Client: The target is the molybdopterin synthase sulfur carrier subunit from Planctomycetota: MKTAVKLFALARQLAGQDEIQVDLPPGATVAQLRSAVSEQYPALAELASRSLFAVDANYATDQTPVPPSAVLACIPPVSGG
My starting antibody Fv is: VH: QVQLQQPGAELVKPGASVKLSCKASGYTFTEYFMNWVKQRPGQGLEWIGNIEPELSLPNYNERFKSKATLTVDTSSSTAYMQLSSLTSDDSAVYYCARVDDDLLAMDYWGQGTLVTVSA VL: EIVMTQAAPSVPVTPGESVSISCRSSKSLLLLKGYDLLYWFLQRPGQSPQLLIYRASNRASGVPDRFSGSGSGTAFTLRISRVEAEDVGVYYCLQESQGQLTFGAGTKLELK

Modelled complex:
């Protein structure tokens, strides 16, 4: 299942695009989302391990479930410098 | 050209709230994080938090989670910070600063709003 | 969590001299190779802070080349060659780690 992830800051620069599409199984958690981003977009692999993810406009933990049709974002730690 | 316009001063009473504005122009407001920074008179800079304006997604310094609330109004390209339960310790200059996406740095700062908490 | 230390609260200088201002962090600020999340700002009297150096060693637009940044990991230096009167003010380092930002306490550059 293709799931859209909005990219910000250094993640957008490294990927060269504002949004990516990842294959994610039904019932996945943010931990699985982080892994899918790293595996399917190697340019983001190192950064994804150090980034926060947001689910429906709330910062999430790795245990947070990803609902169907959720609005997902990858927020790297370079948001304020 | 990029500008961040802040009111020069706010005089408020202890226990009240104040909502500070930061109006952006000269760039696409929703594409850049907005930061807020506190500076008490004669003191250094303290980071309060930032907000990602497309998602209205705030991130706070733990010290300010119960004091500050960050919001945006994208239709007016304006970031807001509400400070609640004001005390004399909140008397300070408050800056907004946007992050340039290429530099990954706060490259443009507002002129600051001086908040004075006085009975 | 991360402690940022600017050991000198003030540095007196004569115009034309060179000066170095140091900043240390309690943890490494290196995110990726070539990306130390360390920044330098100057606040002149009565003004907003101005970005001087981003990501440890890159000068911001319009900043004279007498300003340079160096260092990596936990120790960083801002060097100002041939100091001018307009360089008077407070210099702050800033770190970003895990979405959290911390300023150093500042180093005041004063003409003697």
């Amino acid at each position: 299942m293709k799931t859209a992830v909005k990219l910000f800051a250094l993640a957008r620069q490294l990927a060269g695009q504002d949004e990516i599409q990842v294959d994610l199984p039904p019932g996945a958690t943010v931990a699985q989302l982080r892994s899918a981003v790293s595996e399917q977009y190697p340019a983001l692999a190192e950064l994804a391990s150090r980034s926060l993810f947001a689910v429906d406009a709330n910062y999430a933990t790795d245990q947070t479930p990803v609902p169907p049709s959720a609005v997902l974002a990858c927020i790297p730690p370079v948001s304020g410098g | 050209q990029v500008q961040l316009q802040q009111p020069g001063a706010e005089l408020v009473k202890p226990g009240a709230s104040v909502k500070l504005s930061c109006k952006a122009s000269g760039y696409t407001f929703t594409e850049y994080f907005m930061n807020w920074v506190k500076q008490r008179p004669g003191q250094g800079l303290e980071w309060i938090g930032n907000i990602e304006p497309e998602l209205s997604l705030p991130n706070y310094n733990e010290r300010f989670k119960s004091k500050a609330t960050l919001t945006v109004d994208t239709s007016s390209s304006t970031a807001y910070m509400q400070l609640s339960s004001l005390t004399s310790d909140d008397s300070a200059v408050y800056y907004c600063a946007r992050v340039d996406d290429d530099l990954l740095a706060m490259d443009y700062w507002g002129q600051g709003t001086l908040v004075t908490v006085s009975a | 969590e991360i402690v940022m230390t600017q050991a000198a609260p003030s540095v007196p200088v004569t115009p034309g001299e060179s000066v170095s201002i140091s900043c240390r962090s309690s943890k490494s600020l290196l995110l990726l190779k070539g990306y130390d999340l360390l920044y330098w700002f100057l606040q002149r009297p009565g003004q907003s802070p101005q970005l001087l150096i981003y990501r440890a060693s890159n000068r911001a637009s319009g900043v004279p080349d007498r300003f340079s940044g160096s260092g990596s990991g936990t120790a960083f230096t801002l060097r100002i060659s041939r100091v001018e009167a307009e360089d008077v003010g407070v210099y702050y380092c800033l770190q970003e780690s895990q979405g959290q930002l911390t300023f150093g306490a500042g180093t005041k550059l004063e003409l003697k």
Where do they meet?

Consultant: Numbering each chain sequentially, the Fv surrounds the target's C-terminal tail, P77 to G81. VH also reaches target F8, the R12 helix and the surface around Y59 and I75, while VL reaches the helix bearing E46 and R50. All structures here, and all verdicts on binding, are computed rather than measured.

Client: The first round is VH V99->L with VL L31->F. The valine, in CDR-H3, touches target G80; the leucine, in CDR-L1, touches L47, R50 and P77. Which way, if any, would binding move?

Consultant: It is predicted to stay about level, so the start remains the working design. VH L99 shifts to target V78 and S79, and VL F31 adds L10. Both positions seem to tolerate a larger hydrophobe.

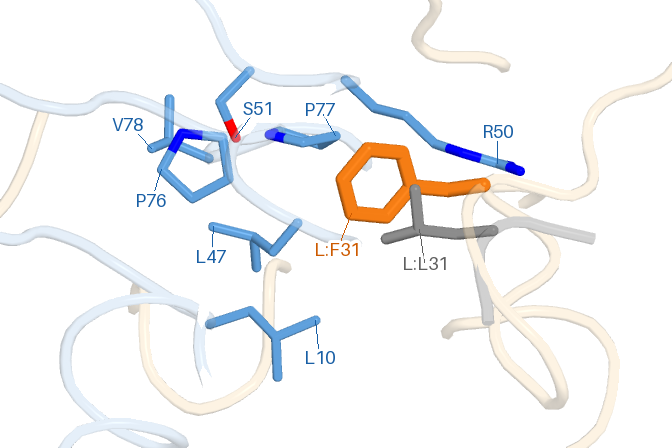
VL L31->F near target L10, L47, R50 and P77, with the old side chain gray, the new one orange and target residues blue. Only one of the repeated predictions is pictured each time, with dashes for its possible hydrogen bonds; the description keeps to bonds found in a majority of the models.

Client: VL Y35 lies against target L10, and VL Y39 against G81. Would you expect Y35->F with Y39->H to destabilise the complex?

Consultant: Yes, it is likely destabilised. VL F35 keeps L10, and H39 keeps G81 while hydrogen-bonding to target S79. The contacts don't explain the drop.

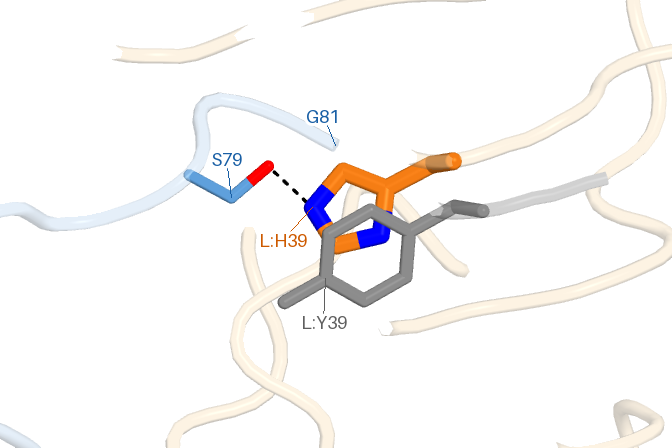
VL Y39->H beside target S79 and G81.

Client: I might order VH D102->L with VL N58->K. The aspartate grazes target Q13, and the asparagine has no steady contact. Better or worse?

Consultant: Neither; predicted binding is about the same, so we keep the working design. VH L102 hydrogen-bonds to Q13 through its backbone, which needs no particular side chain, and VL K58 stays uninvolved.

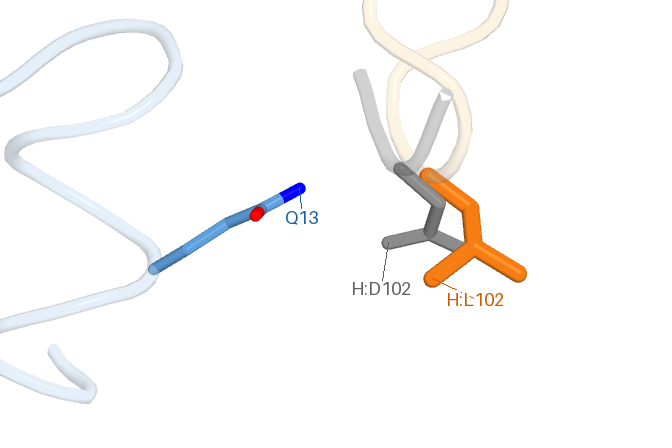
VH D102->L beside target Q13.

Client: VH L55 touches target K6 and F8, while VL E96, in CDR-L3, hydrogen-bonds along the backbone from V78 to G81. Does L55->V with E96->N strengthen binding?

Consultant: No, modelled binding weakens. VH V55 loses F8, and VL N96 trades that network for a bond to P77 and contact with G81. A neutral amide may hold the tail's backbone NH groups less well than a carboxylate, though the shorter valine could also contribute.

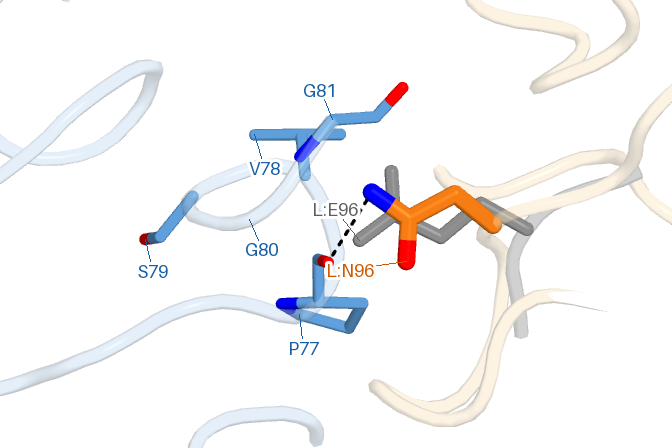
VL E96->N along target P77 to G81.

Client: Predict the consequence of VH L55->G with VH L104->A. Besides L55's contacts with target K6 and F8, L104 nestles against A9, L10 and V78.

Consultant: Probably much weaker engagement. VH G55 only brushes target A57, and A104 has just a backbone bond to G81. Removing both leucines presumably leaves hydrophobic surface uncovered.

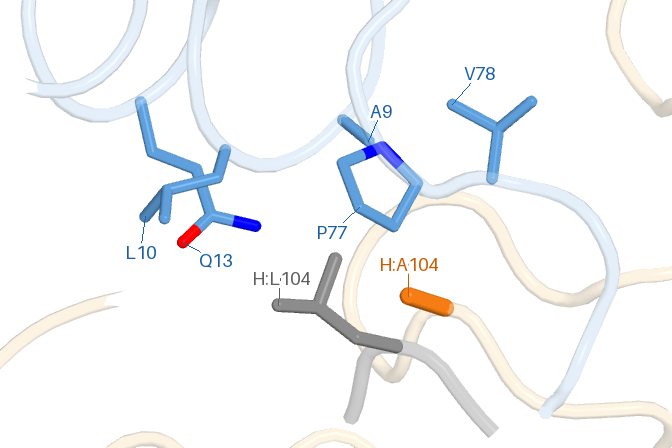
VH L104->A near target A9, L10 and V78.

Client: VH F33, in CDR-H1, meets target F8, I75 and S79; VL L94 meets G81. In what direction would F33->L with L94->Y move binding?

Consultant: Downward, by prediction. VH L33 touches S79 and G80 but misses F8 and I75, and VL Y94 makes no lasting contact. The missing VH ring may matter, or tyrosine may be too bulky beside the tail's tip.

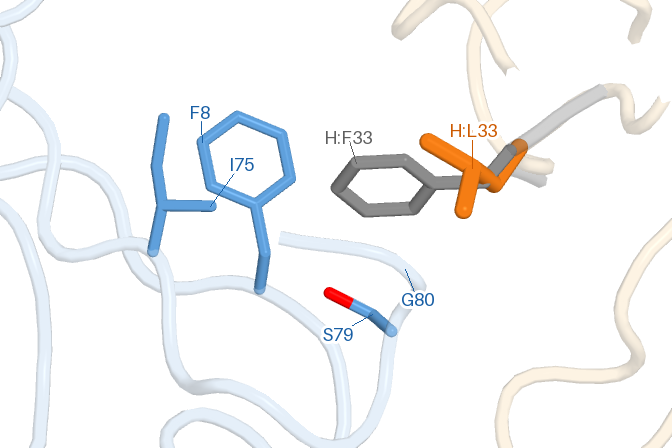
VH F33->L among target F8, I75, S79 and G80.

Client: VH L57, in CDR-H2, covers target A54, A57, N58, Y59 and I75. VL L32 touches E46. Would L57->N with L32->Y destabilise the complex?

Consultant: Yes, likely severely. The variant has no reliable modelled placement, so I can't describe new contacts. Polar asparagine plausibly suits that largely hydrophobic patch poorly, but the tyrosine may share the blame.

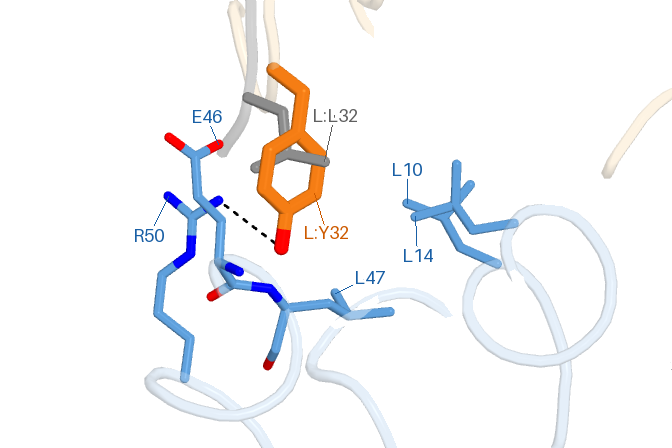
VL L32->Y near target E46, L47 and R50.

Client: Suppose I order VL L31->N with VL L32->R, replacing the leucines against target E46, L47, R50 and P77. Better or worse?

Consultant: Predicted binding is far worse, again without a trustworthy binding position. Arginine might look like a partner for E46, but this loop seems to favor hydrophobic contact with the helix.

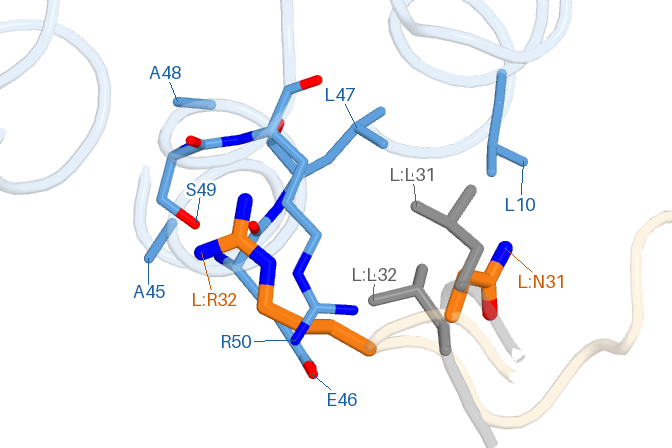
VL L31->N and L32->R, laid onto the earlier design's pose near target E46, L47 and R50.

Client: Does VH L57->F with VH P58->A strengthen binding? The leucine covers that patch around target Y59 and I75, and the proline skims Y59.

Consultant: No, computed binding gets weaker. VH F57 keeps most of the patch and adds target A73, and VH A58 still skims Y59, but contacts along the tail rearrange. The ring's bulk, or losing proline's rigidity, may disturb the fit.

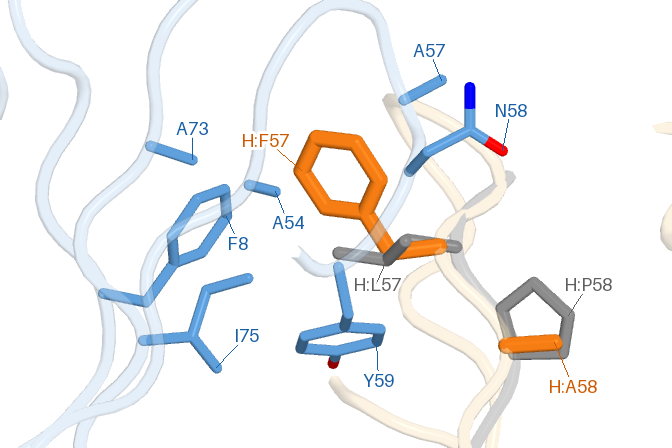
VH L57->F and P58->A near target A54, Y59, A73 and I75.

Client: VL L37 touches target V78, and VL E96 bonds along the tail. What do you predict for L37->M with E96->D?

Consultant: Probably stronger engagement, and this becomes the working design. VL M37 keeps V78, D96 bonds to the backbone of S79, G80 and G81, and VL G99 gains a backbone bond to P77. Unlike asparagine, aspartate retains the charge, and its shorter reach may seat the tail better. Methionine could be helping too.

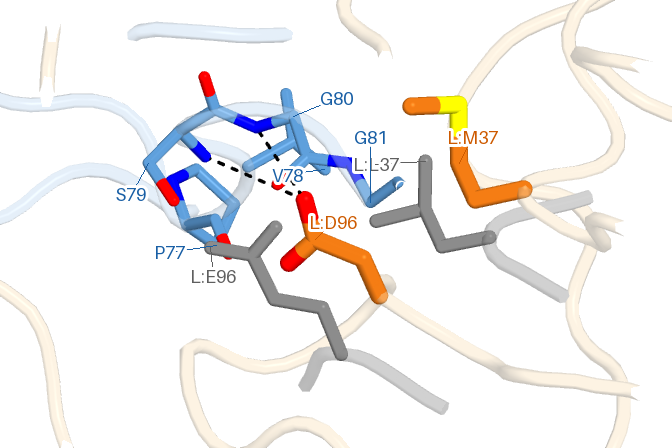
VL E96->D and L37->M along target P77 to G81.

Client: VL Y39 rests against target G81, and VL S97 grazes P77 and V78. Where would Y39->N with S97->W take binding?

Consultant: Sharply downward in the prediction. VL N39 loses steady contact, and W97 only brushes target R50 and P77. Together with the histidine result, this suggests tyrosine suits the tail's tip, although tryptophan may also strain CDR-L3.

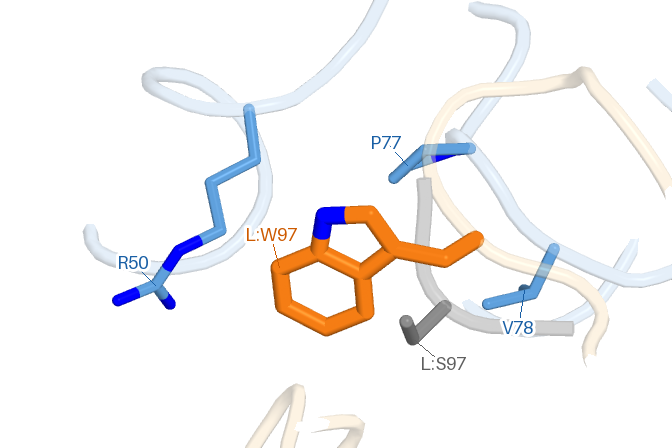
VL S97->W near target R50, P77 and V78.

Client: VH D102 now has a backbone bond to target Q13, as VL G99 has to P77. Would D102->E with G99->D destabilise the complex?

Consultant: No, stability likely stays about the same, and neither change is kept. Both bonds persist, and VL D99 also touches target L52 and P77. A charged group may gain little on that nonpolar surface.

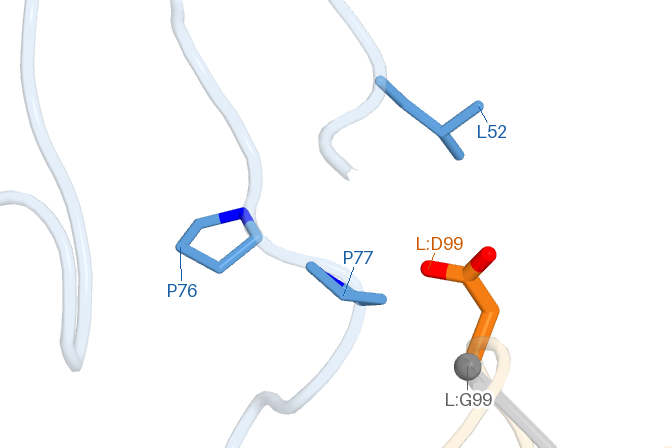
VL G99->D near target L52, P76 and P77.

Client: Should I order VL Q98->S with VL G99->F? The glutamine skirts target P77, and the glycine has only its backbone bond there.

Consultant: Predicted binding improves, so both changes enter the working design. VL S98 remains marginal, while F99 spreads over target S51, L52, I75, P76 and P77. The ring probably buries hydrophobic surface that glycine leaves open, though it isn't tried alone.

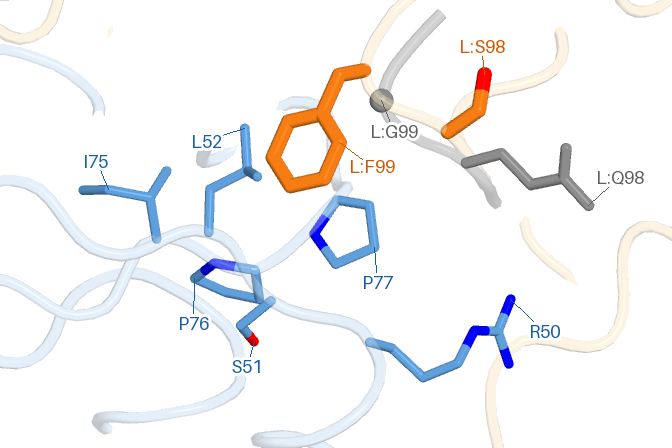
VL G99->F and Q98->S near target S51, L52, I75, P76 and P77.

Client: VH F33 now touches target F8, I75 and G80, and VH E54 forms a salt bridge with K6. Does F33->Y with E54->Q strengthen binding?

Consultant: Yes, modelled binding strengthens, and we carry both forward. VH Y33 sits against S79, Q54 lies against F8, and VH N50 gains a hydrogen bond to S79. The salt bridge appears dispensable, perhaps because exposed charges are already well solvated. The contacts don't reveal which change helps.

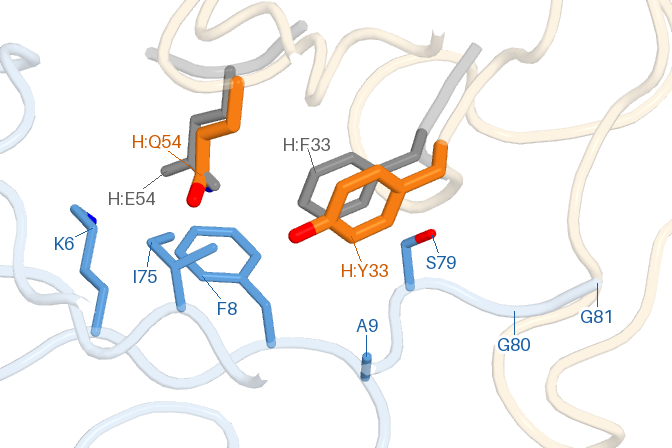
VH F33->Y and E54->Q near target K6, F8, I75 and S79.

Client: Predict the effect of VL S98->A with VL F99->I. The serine grazes target P77; the phenylalanine covers S51, L52, P76 and P77.

Consultant: Probably weaker engagement. VL A98 stays peripheral, and I99 keeps L52 and P77 but loses S51 and P76. A branched side chain apparently covers less than the flat ring.

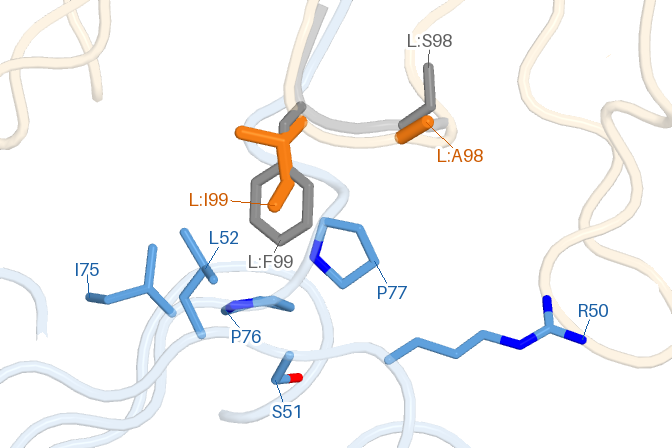
VL F99->I and S98->A near target S51, L52, P76 and P77.

Client: Which design comes out best overall?

Consultant: The one carrying VH F33->Y and E54->Q with VL L37->M, E96->D, Q98->S and G99->F. It is predicted to bind far better than the start, with a confidently modelled interface. Its sequence is: VH: QVQLQQPGAELVKPGASVKLSCKASGYTFTEYYMNWVKQRPGQGLEWIGNIEPQLSLPNYNERFKSKATLTVDTSSSTAYMQLSSLTSDDSAVYYCARVDDDLLAMDYWGQGTLVTVSA VL: EIVMTQAAPSVPVTPGESVSISCRSSKSLLLLKGYDMLYWFLQRPGQSPQLLIYRASNRASGVPDRFSGSGSGTAFTLRISRVEAEDVGVYYCLQDSSFQLTFGAGTKLELK

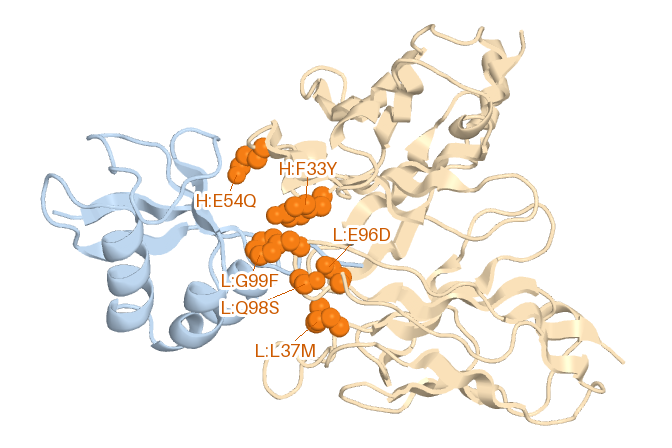
The whole final complex, with the target pale blue, the binder pale orange and side chains that differ from the start as orange spheres.

Client: So what does this target want from a binder?

Consultant: The predictions favor enclosing its tail: a carboxylate at VL 96, preferably aspartate, for the backbone, methionine at VL 37 against V78, and VL Y39 and L94 around G81. Alongside, they favor phenylalanine at VL 99 over target L52 and the prolines, an aromatic at VH 33, and neutral glutamine at VH 54.

They also favor hydrophobes at VL 31 and 32 against the E46 helix, and leucines at VH 55, 57 and 104 for target F8, I75 and L10 respectively. VH D101 pairs with R12 in both the starting and final designs, while VH 102 seems permissive.

They argue against shrinking those leucines or making them polar, neutralising VL 96, replacing VL Y39, and adding large rings at VH 57 or VL 32, 94 or 97. Since every change comes paired with another, each single-position preference remains an inference.